Reshaping a nanobody against an antitoxin domain

The target is an antitoxin Xre/MbcA/ParS-like toxin-binding domain-containing protein from Pseudomonadota: MATTIGLFDSVPKDAFQFGYGTDFDARKVSEALRLKKEDVSHLASVSVKSVRYDDAIPEQVRERLAEIANTMNLVAATFDGDVAKAATWFLTRNPLLGDVAPRDMIRLGRYERLRRFIINAMREREPQRYAA

The starting binder is a nanobody, numbered sequentially rather than by an antibody scheme: EVQLVESGGGLVQTGDSLRLSCAASGSIDGFFIMAWFRQAPGKQRELVARVTYTGRTYYADFAKVRFTISRDTAKQTVYLQMSSLRPEDTAVYYCAVGSLSPRYWGQGTQVTVSS

Structure prediction before any mutation:
């Protein structure tokens, strides 16, 4: 039975075990995508010195990494919850994305284009929900 | 097993138009992206355009104004309409089918644009 998954309507199943709310592990997201503090500084628009993953994490960093975590869990759903395959997909150059790895799109400020690619893929997997 | 066959390439002059076609043999019902790539002599293969099963498109910057991708889902066929062709569009054009990543590739069709 297929479940409707939307970024605005519900939180996807946490296949990567990043956690939710106060249990969210922002460091785990950064490690899964092999992001340096400089990358996190750029994607969250904070100084590199303020990048941290403990209870003093800047809200901009937490919010951005939580959004990315939800996107990663959506991709894991297309691999039936196989987080190793999903992680490999993010780390591998993809010809359909202009021969850039999804993680590099995240690092280089092209995250919205990546999100749109992934959301369109979710819609295509359940066409009867969208074609009615 | 899916096989992709491109057609419609050839020698044309600058300013001409050309329509490429790519048909899949075998079912592509598990794959929702069809795409065109090109590879010019001595260069790396690059994405030209892609289209989803429901018709959502994406174009590389060089193609956005002059090229149009479309698909006929019933025929499992994707098209590339190329207009205002230039010598730098000279390349082998490849069709691909996939989902989050390409899965099957065609053998390519040559497009040559002379001055």
């Amino acid at each position: 039975m297929a479940t409707t998954i939307g970024l605005f309507d519900s939180v996807p199943k946490d296949a990567f075990q990043f956690g939710y709310g106060t249990d969210f592990d922002a460091r785990k997201v950064s490690e899964a995508l092999r992001l340096k503090k400089e990358d996190v500084s750029h994607l969250a628009s904070v100084s590199v010195k303020s990048v941290r993953y403990d209870d003093a994490i800047p809200e901009q960093v937490r919010e951005r990494l939580a959004e990315i975590a939800n996107t990663m869990n959506l991709v894991a759903a297309t691999f039936d919850g196989d987080v190793a395959k999903a992680a490999t997909w993010f780390l591998t150059r993809n010809p359909l994305l202009g021969d850039v790895a999804p993680r590099d799109m995240i690092r280089l400020g092209r995250y919205e284009r990546l999100r749109r690619f992934i959301i369109n893929a979710m819609r295509e997997r359940e066409p009867q929900r969208y074609a009615a | 097993e899916v096989q992709l066959v491109e057609s419609g390439g050839g020698l044309v002059q600058t300013g001409d138009s050309l329509r490429l076609s790519c048909a899949a043999s075998g079912s592509i019902d598990g794959f929702f992206i069809m795409a065109w790539f090109r590879q010019a002599p001595g260069k790396q293969r690059e994405l030209v355009a892609r289209v989803t099963y429901t018709g959502r498109t994406y174009y590389a910057d060089f193609a956005k104004v002059r090229f149009t991708i479309s698909r006929d889902t019933a025929k499992q066929t994707v098209y590339l309409q190329m207009s205002s062709l230039r010598p730098e569009d000279t390349a082998v054009y490849y069709c691909a089918v996939g989902s989050l990543s390409p899965r099957y590739w065609g053998q390519g069709t040559q497009v040559t644009v002379s001055s």

The site spans target helices and a loop. Its hydrophobic part includes V75, W89 and F117 on the helices and P95 and L96 in the loop, while N120, E124 and R125 form a polar stretch around A121. All structures and binding effects here, however plausible, are computed rather than measured. Every mutation is made in the best binder so far, called the incumbent.

1. R50Y and P102W replace a CDR2 arginine that hydrogen-bonds to the target's L96 backbone and touches F117, and a CDR3 proline resting on target P95 and L96. Relative to the starting design, the pair is predicted to weaken the association greatly, and is dropped. No reliable pose emerges. A lost hydrogen bond or crowding by the new rings could be responsible.

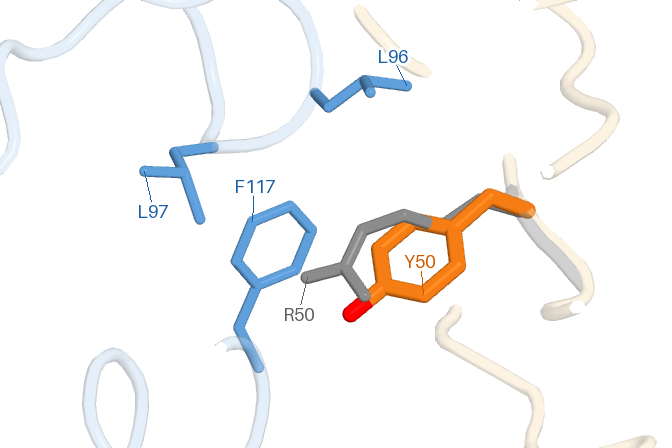
R50Y overlaid on the earlier pose, with the old side chain gray, the new one orange, and target L96, L97 and F117 blue. Only one of the repeated predictions is pictured each time, with dashes for its possible hydrogen bonds; the discussion ignores those that don't recur across predictions.

2. S99F changes a CDR3 serine that only grazes target L96 and F117. Given this mutation, the model expects improved binding, and the variant becomes the incumbent. F99 lies against target T78, A121 and R125, while binder L100 gives up its contact with T78. The ring probably covers helical surface that serine is too small to reach.

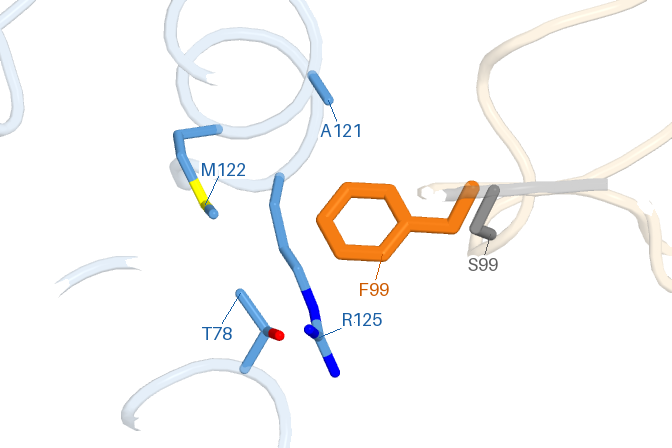
S99F with target T78, A121, M122 and R125.

3. I33L and T52I alter a CDR1 isoleucine touching target L96 and F117, and a CDR2 threonine hydrogen-bonded to target E124. I'd call the pair a heavy loser for predicted binding, so the incumbent stays. The binder cannot be placed with confidence. Isoleucine has no hydroxyl to offer E124, which may matter, though the changed branching at position 33 could also contribute.

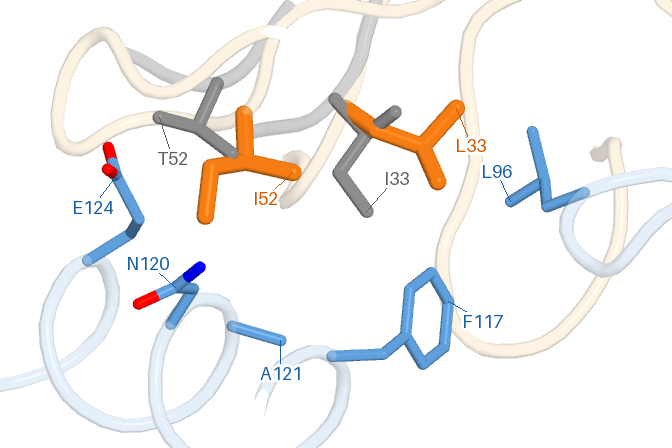
I33L and T52I overlaid on the earlier pose, with target L96, F117, N120, A121 and E124.

4. F32L and P102T replace a CDR1 ring lying against target E124 and R125, and the proline on target P95 and L96. In this variant, the binder's modelled hold is much weaker, and neither mutation is kept. With no trustworthy pose, contacts cannot explain the loss or assign it to either change.

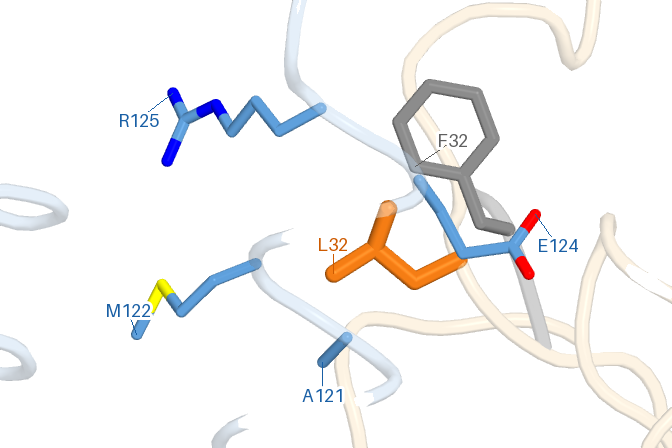
F32L overlaid on the earlier pose, with target A121, M122, E124 and R125.

5. Y53V and P102V change a CDR2 tyrosine whose backbone hydrogen-bonds to target E124, and the same proline on the target loop. Relative to the incumbent, they strengthen the predicted association, and both are carried forward. V53 keeps the backbone bond, which needs no ring, and V102 touches target L96 but no longer P95. These contacts do not explain the gain, and neither mutation can take sole credit.

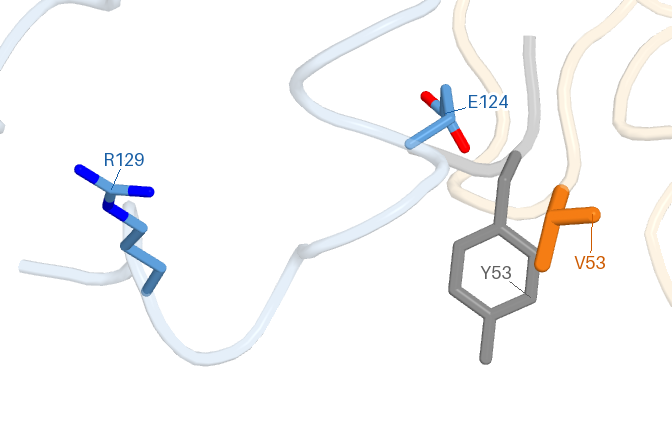
Y53V with target E124 and R129.

6. T52N and T54Y replace two CDR2 threonines that hydrogen-bond to target E124, T54 through both backbone and side chain. Given these mutations, the model expects sharply diminished binding, and the incumbent stands. N52 still bonds to E124, but Y54 merely leans on target E124 and P127. Binder V53 also loses its bond to E124, while I33 and R56 lose contact with target F117 and N120, respectively. The bulky tyrosine may disrupt the loop's grip on the glutamate, though it is not tested alone.

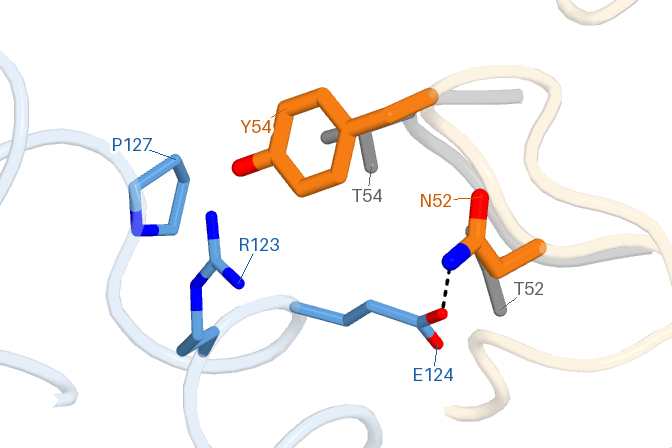
T52N and T54Y with target R123, E124 and P127.

7. T52L and R56M change a threonine bonded to target E124 and a CDR2 arginine that touches target N120 near the like-charged R123. I'd call this a big loser for computed binding, and it is discarded. Both new side chains touch N120, and L52 meets E124 without a hydrogen bond. Depriving that carboxylate of a polar partner plausibly outweighs any relief of charge repulsion.

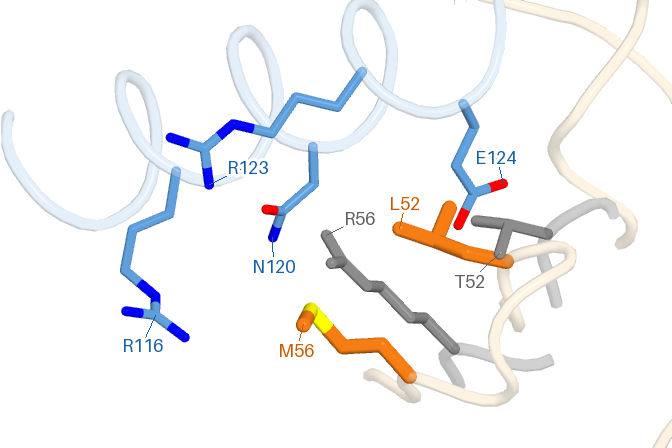
T52L and R56M with target R116, N120, R123 and E124.

8. T52S removes a methyl group from the threonine that touches and hydrogen-bonds to target E124. In this variant, the binder's predicted hold is essentially unchanged, so threonine stays. S52 keeps the bond but loses the packing, binder V53 gains contact with E124, and binder I33 slips off target F117. This suggests that the hydrogen bond matters more than the methyl.

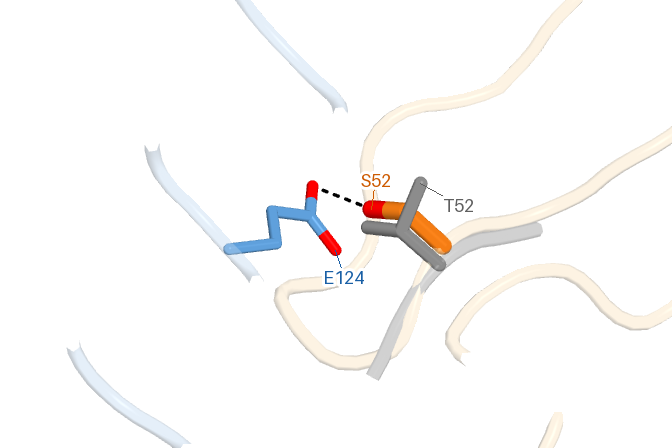
T52S with target E124.

9. R56H and S101M replace the arginine against target N120 and a CDR3 serine hydrogen-bonded to target W89. Relative to the incumbent, they greatly weaken the modelled association and are set aside. H56 scarcely reaches target N120 and E124, and M101 only brushes target W89, N94 and L96. Each position gives up an interaction for little in return, so either could account for the loss.

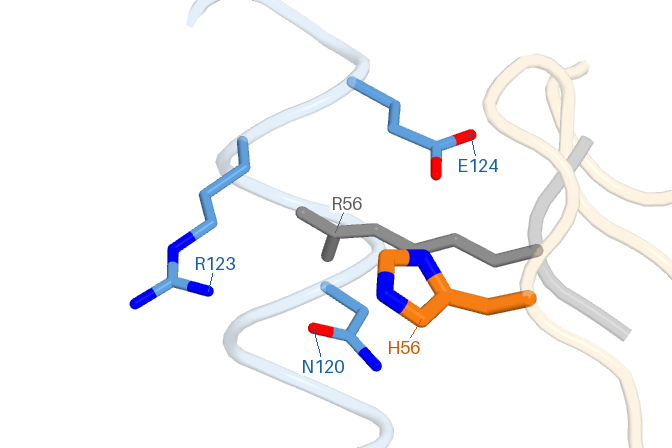
R56H with target N120, R123 and E124.

10. F99S and L100S shrink two CDR3 residues. F99 rests on target T78 and A121, while L100 nestles among target V75, T78, W89 and F117 and makes backbone hydrogen bonds to W89 and N94. Given both serines, the model expects severely diminished binding, and the incumbent remains. No dependable pose is found, probably because small polar side chains cannot fill this hydrophobic patch.

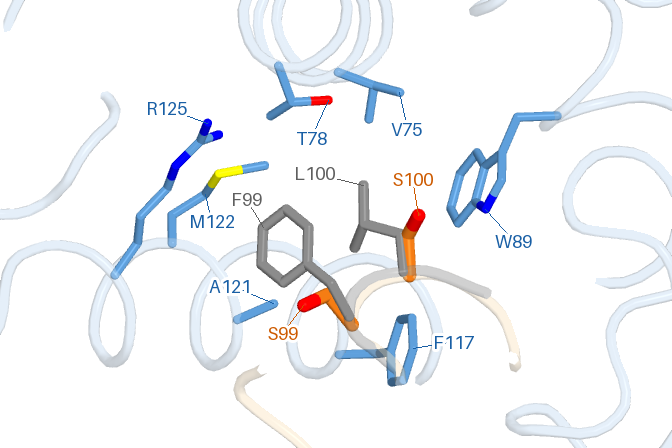
F99S and L100S overlaid on the earlier pose, with target V75, T78, W89, F117 and A121.

11. I33Y puts an aromatic ring where isoleucine touches target L96 and F117. I'd call it a loser by a wide margin for predicted binding, and it is not kept. Y33 touches target A121 and hydrogen-bonds to its backbone, but the old contacts disappear. Binder V53 also loses its bond to target E124, and R56 its contact with target N120. The rigid ring seems to gain its bond by unsettling CDR2.

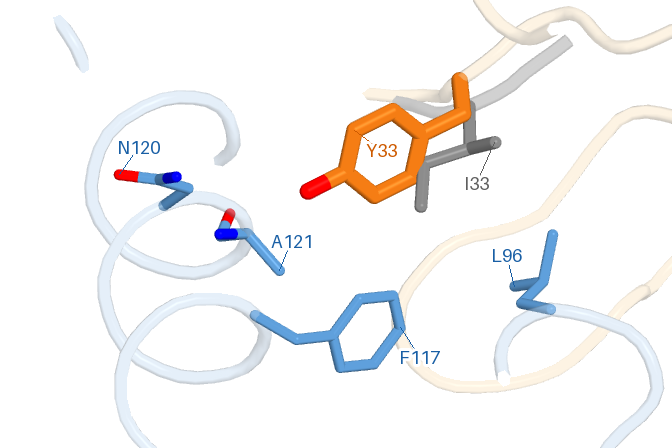
I33Y with target L96, F117, N120 and A121.

12. I33R swaps that isoleucine on target L96 and F117 for a long, flexible cation. In this variant, the binder's computed hold is about the same, and the incumbent is retained. R33 hydrogen-bonds to the target's F117 backbone and touches F117 and A121. Binder F31 and V53 gain packing against target R125 and E124, respectively, but binder F32 leaves both and V53 loses its backbone bond. The gains and losses appear to cancel.

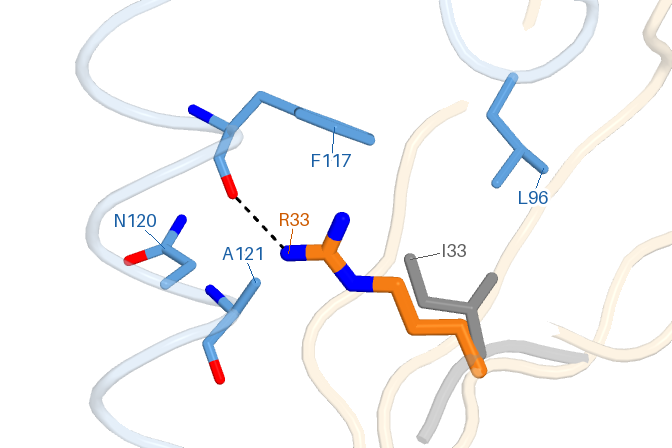
I33R with target L96, F117, N120 and A121.

13. I33D and F99M replace the isoleucine on target L96 and F117 and the ring on target T78 and A121. Given this pair, the model expects diminished binding, so neither is adopted. M99 touches target T78, A121, M122 and R125, and D33 forms a salt bridge with R125 but sits near the like-charged E124. Binder F31 and V53 gain contacts as F32 loses its own, and binder R50 loses its bond to target L96. Repulsion and rearrangement may outweigh the salt bridge.

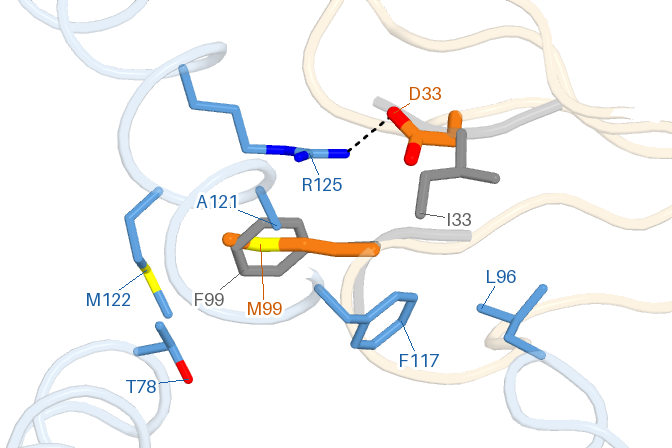
I33D and F99M with target T78, L96, F117, A121, M122 and R125.

14. F32V trims the CDR1 side chain lying against target E124 and R125. I'd call it a winner for predicted binding, and it joins the incumbent. V32 keeps both contacts and adds target A121. Binder R50 now rests against target L96, and binder R56 is no longer close to target R123. The compact, branched valine may let the binder settle more comfortably against the helix.

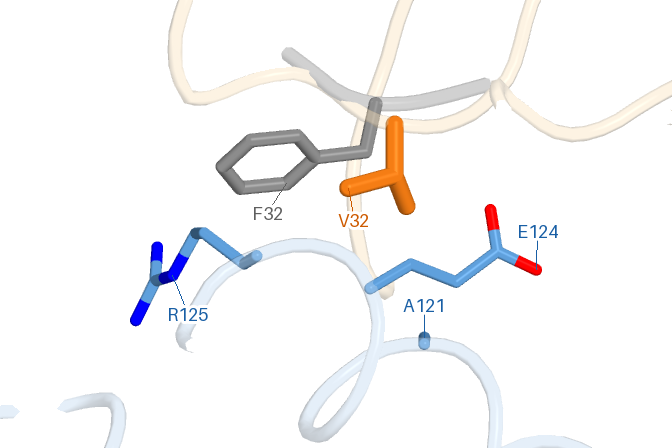
F32V with target A121, E124 and R125.

15. G30D adds a negative charge where a CDR1 glycine just skims target R125. In this variant, the binder's expected hold is practically unchanged, and glycine stays. D30 also hardly reaches R125 and forms no salt bridge, presumably because the position is too peripheral.

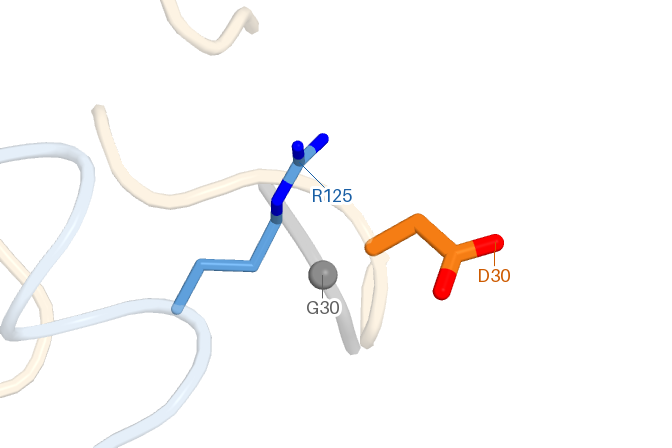
G30D with target R125.

16. I33R and T52N change the isoleucine on target L96 and F117 and a threonine bonded to target E124. Relative to the incumbent, they strengthen the predicted association, and both are kept. R33 lies against target F117 and hydrogen-bonds to its backbone, N52 preserves the bond to E124, and binder L100 gains contact with target I118. Unlike in variant 12, position 32 keeps its contacts. Either V32 or N52 may help accommodate the arginine, but the contributions cannot be separated.

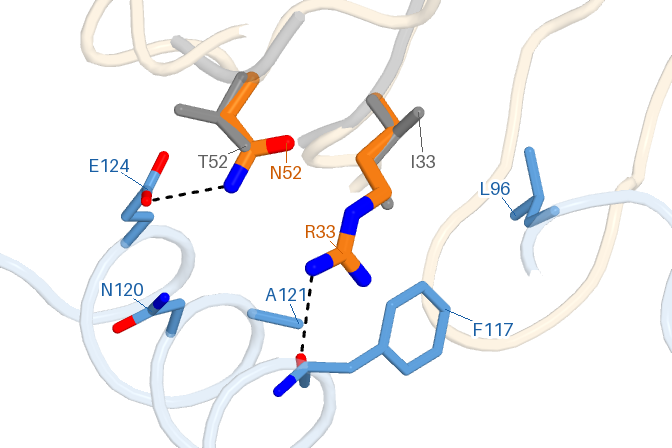
I33R and T52N with target L96, F117, N120, A121 and E124.

The best design is variant 16, which carries F32V, I33R, T52N, Y53V, S99F and P102V. It is predicted to bind far better than the start, through a confidently modelled interface: EVQLVESGGGLVQTGDSLRLSCAASGSIDGFVRMAWFRQAPGKQRELVARVNVTGRTYYADFAKVRFTISRDTAKQTVYLQMSSLRPEDTAVYYCAVGFLSVRYWGQGTQVTVSS

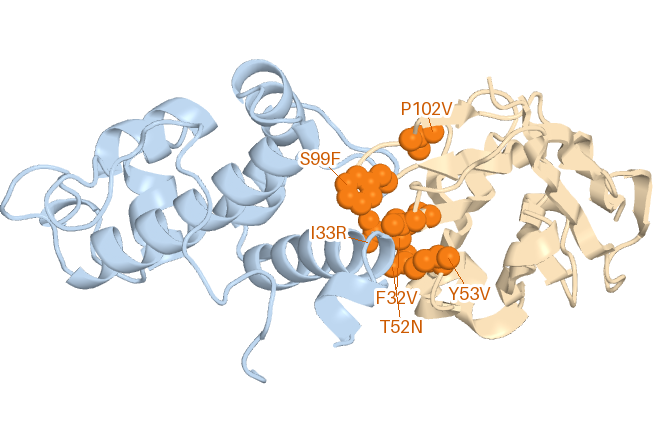
The final complex, with the target pale blue, the binder pale orange, and side chains that differ from the start as orange spheres.

Against this target, the predictions favor a hydrophobic CDR3 beside a polar CDR2. Binder F99 covers target T78, A121, M122 and R125, binder L100 fits among target V75, W89, F117 and I118, and binder S101 hydrogen-bonds to W89. Target E124 appears best served by small hydrogen-bonding side chains at binder positions 52 and 54, joined in the final model by a salt bridge from R56. The target's P95 and L96 are held by binder F37, R50, V102 and W105. In CDR1, the favored combination is a compact valine at 32 and an arginine at 33 that reaches the target's F117 backbone.

The predictions disfavor tyrosine at 33, along with variants that strip the hydrophobic side chains from 99 and 100 or remove hydrogen bonds at 50, 52, 54 or 101, although those losses all come from paired mutations. They tend to favor a new contact when the surrounding network survives it.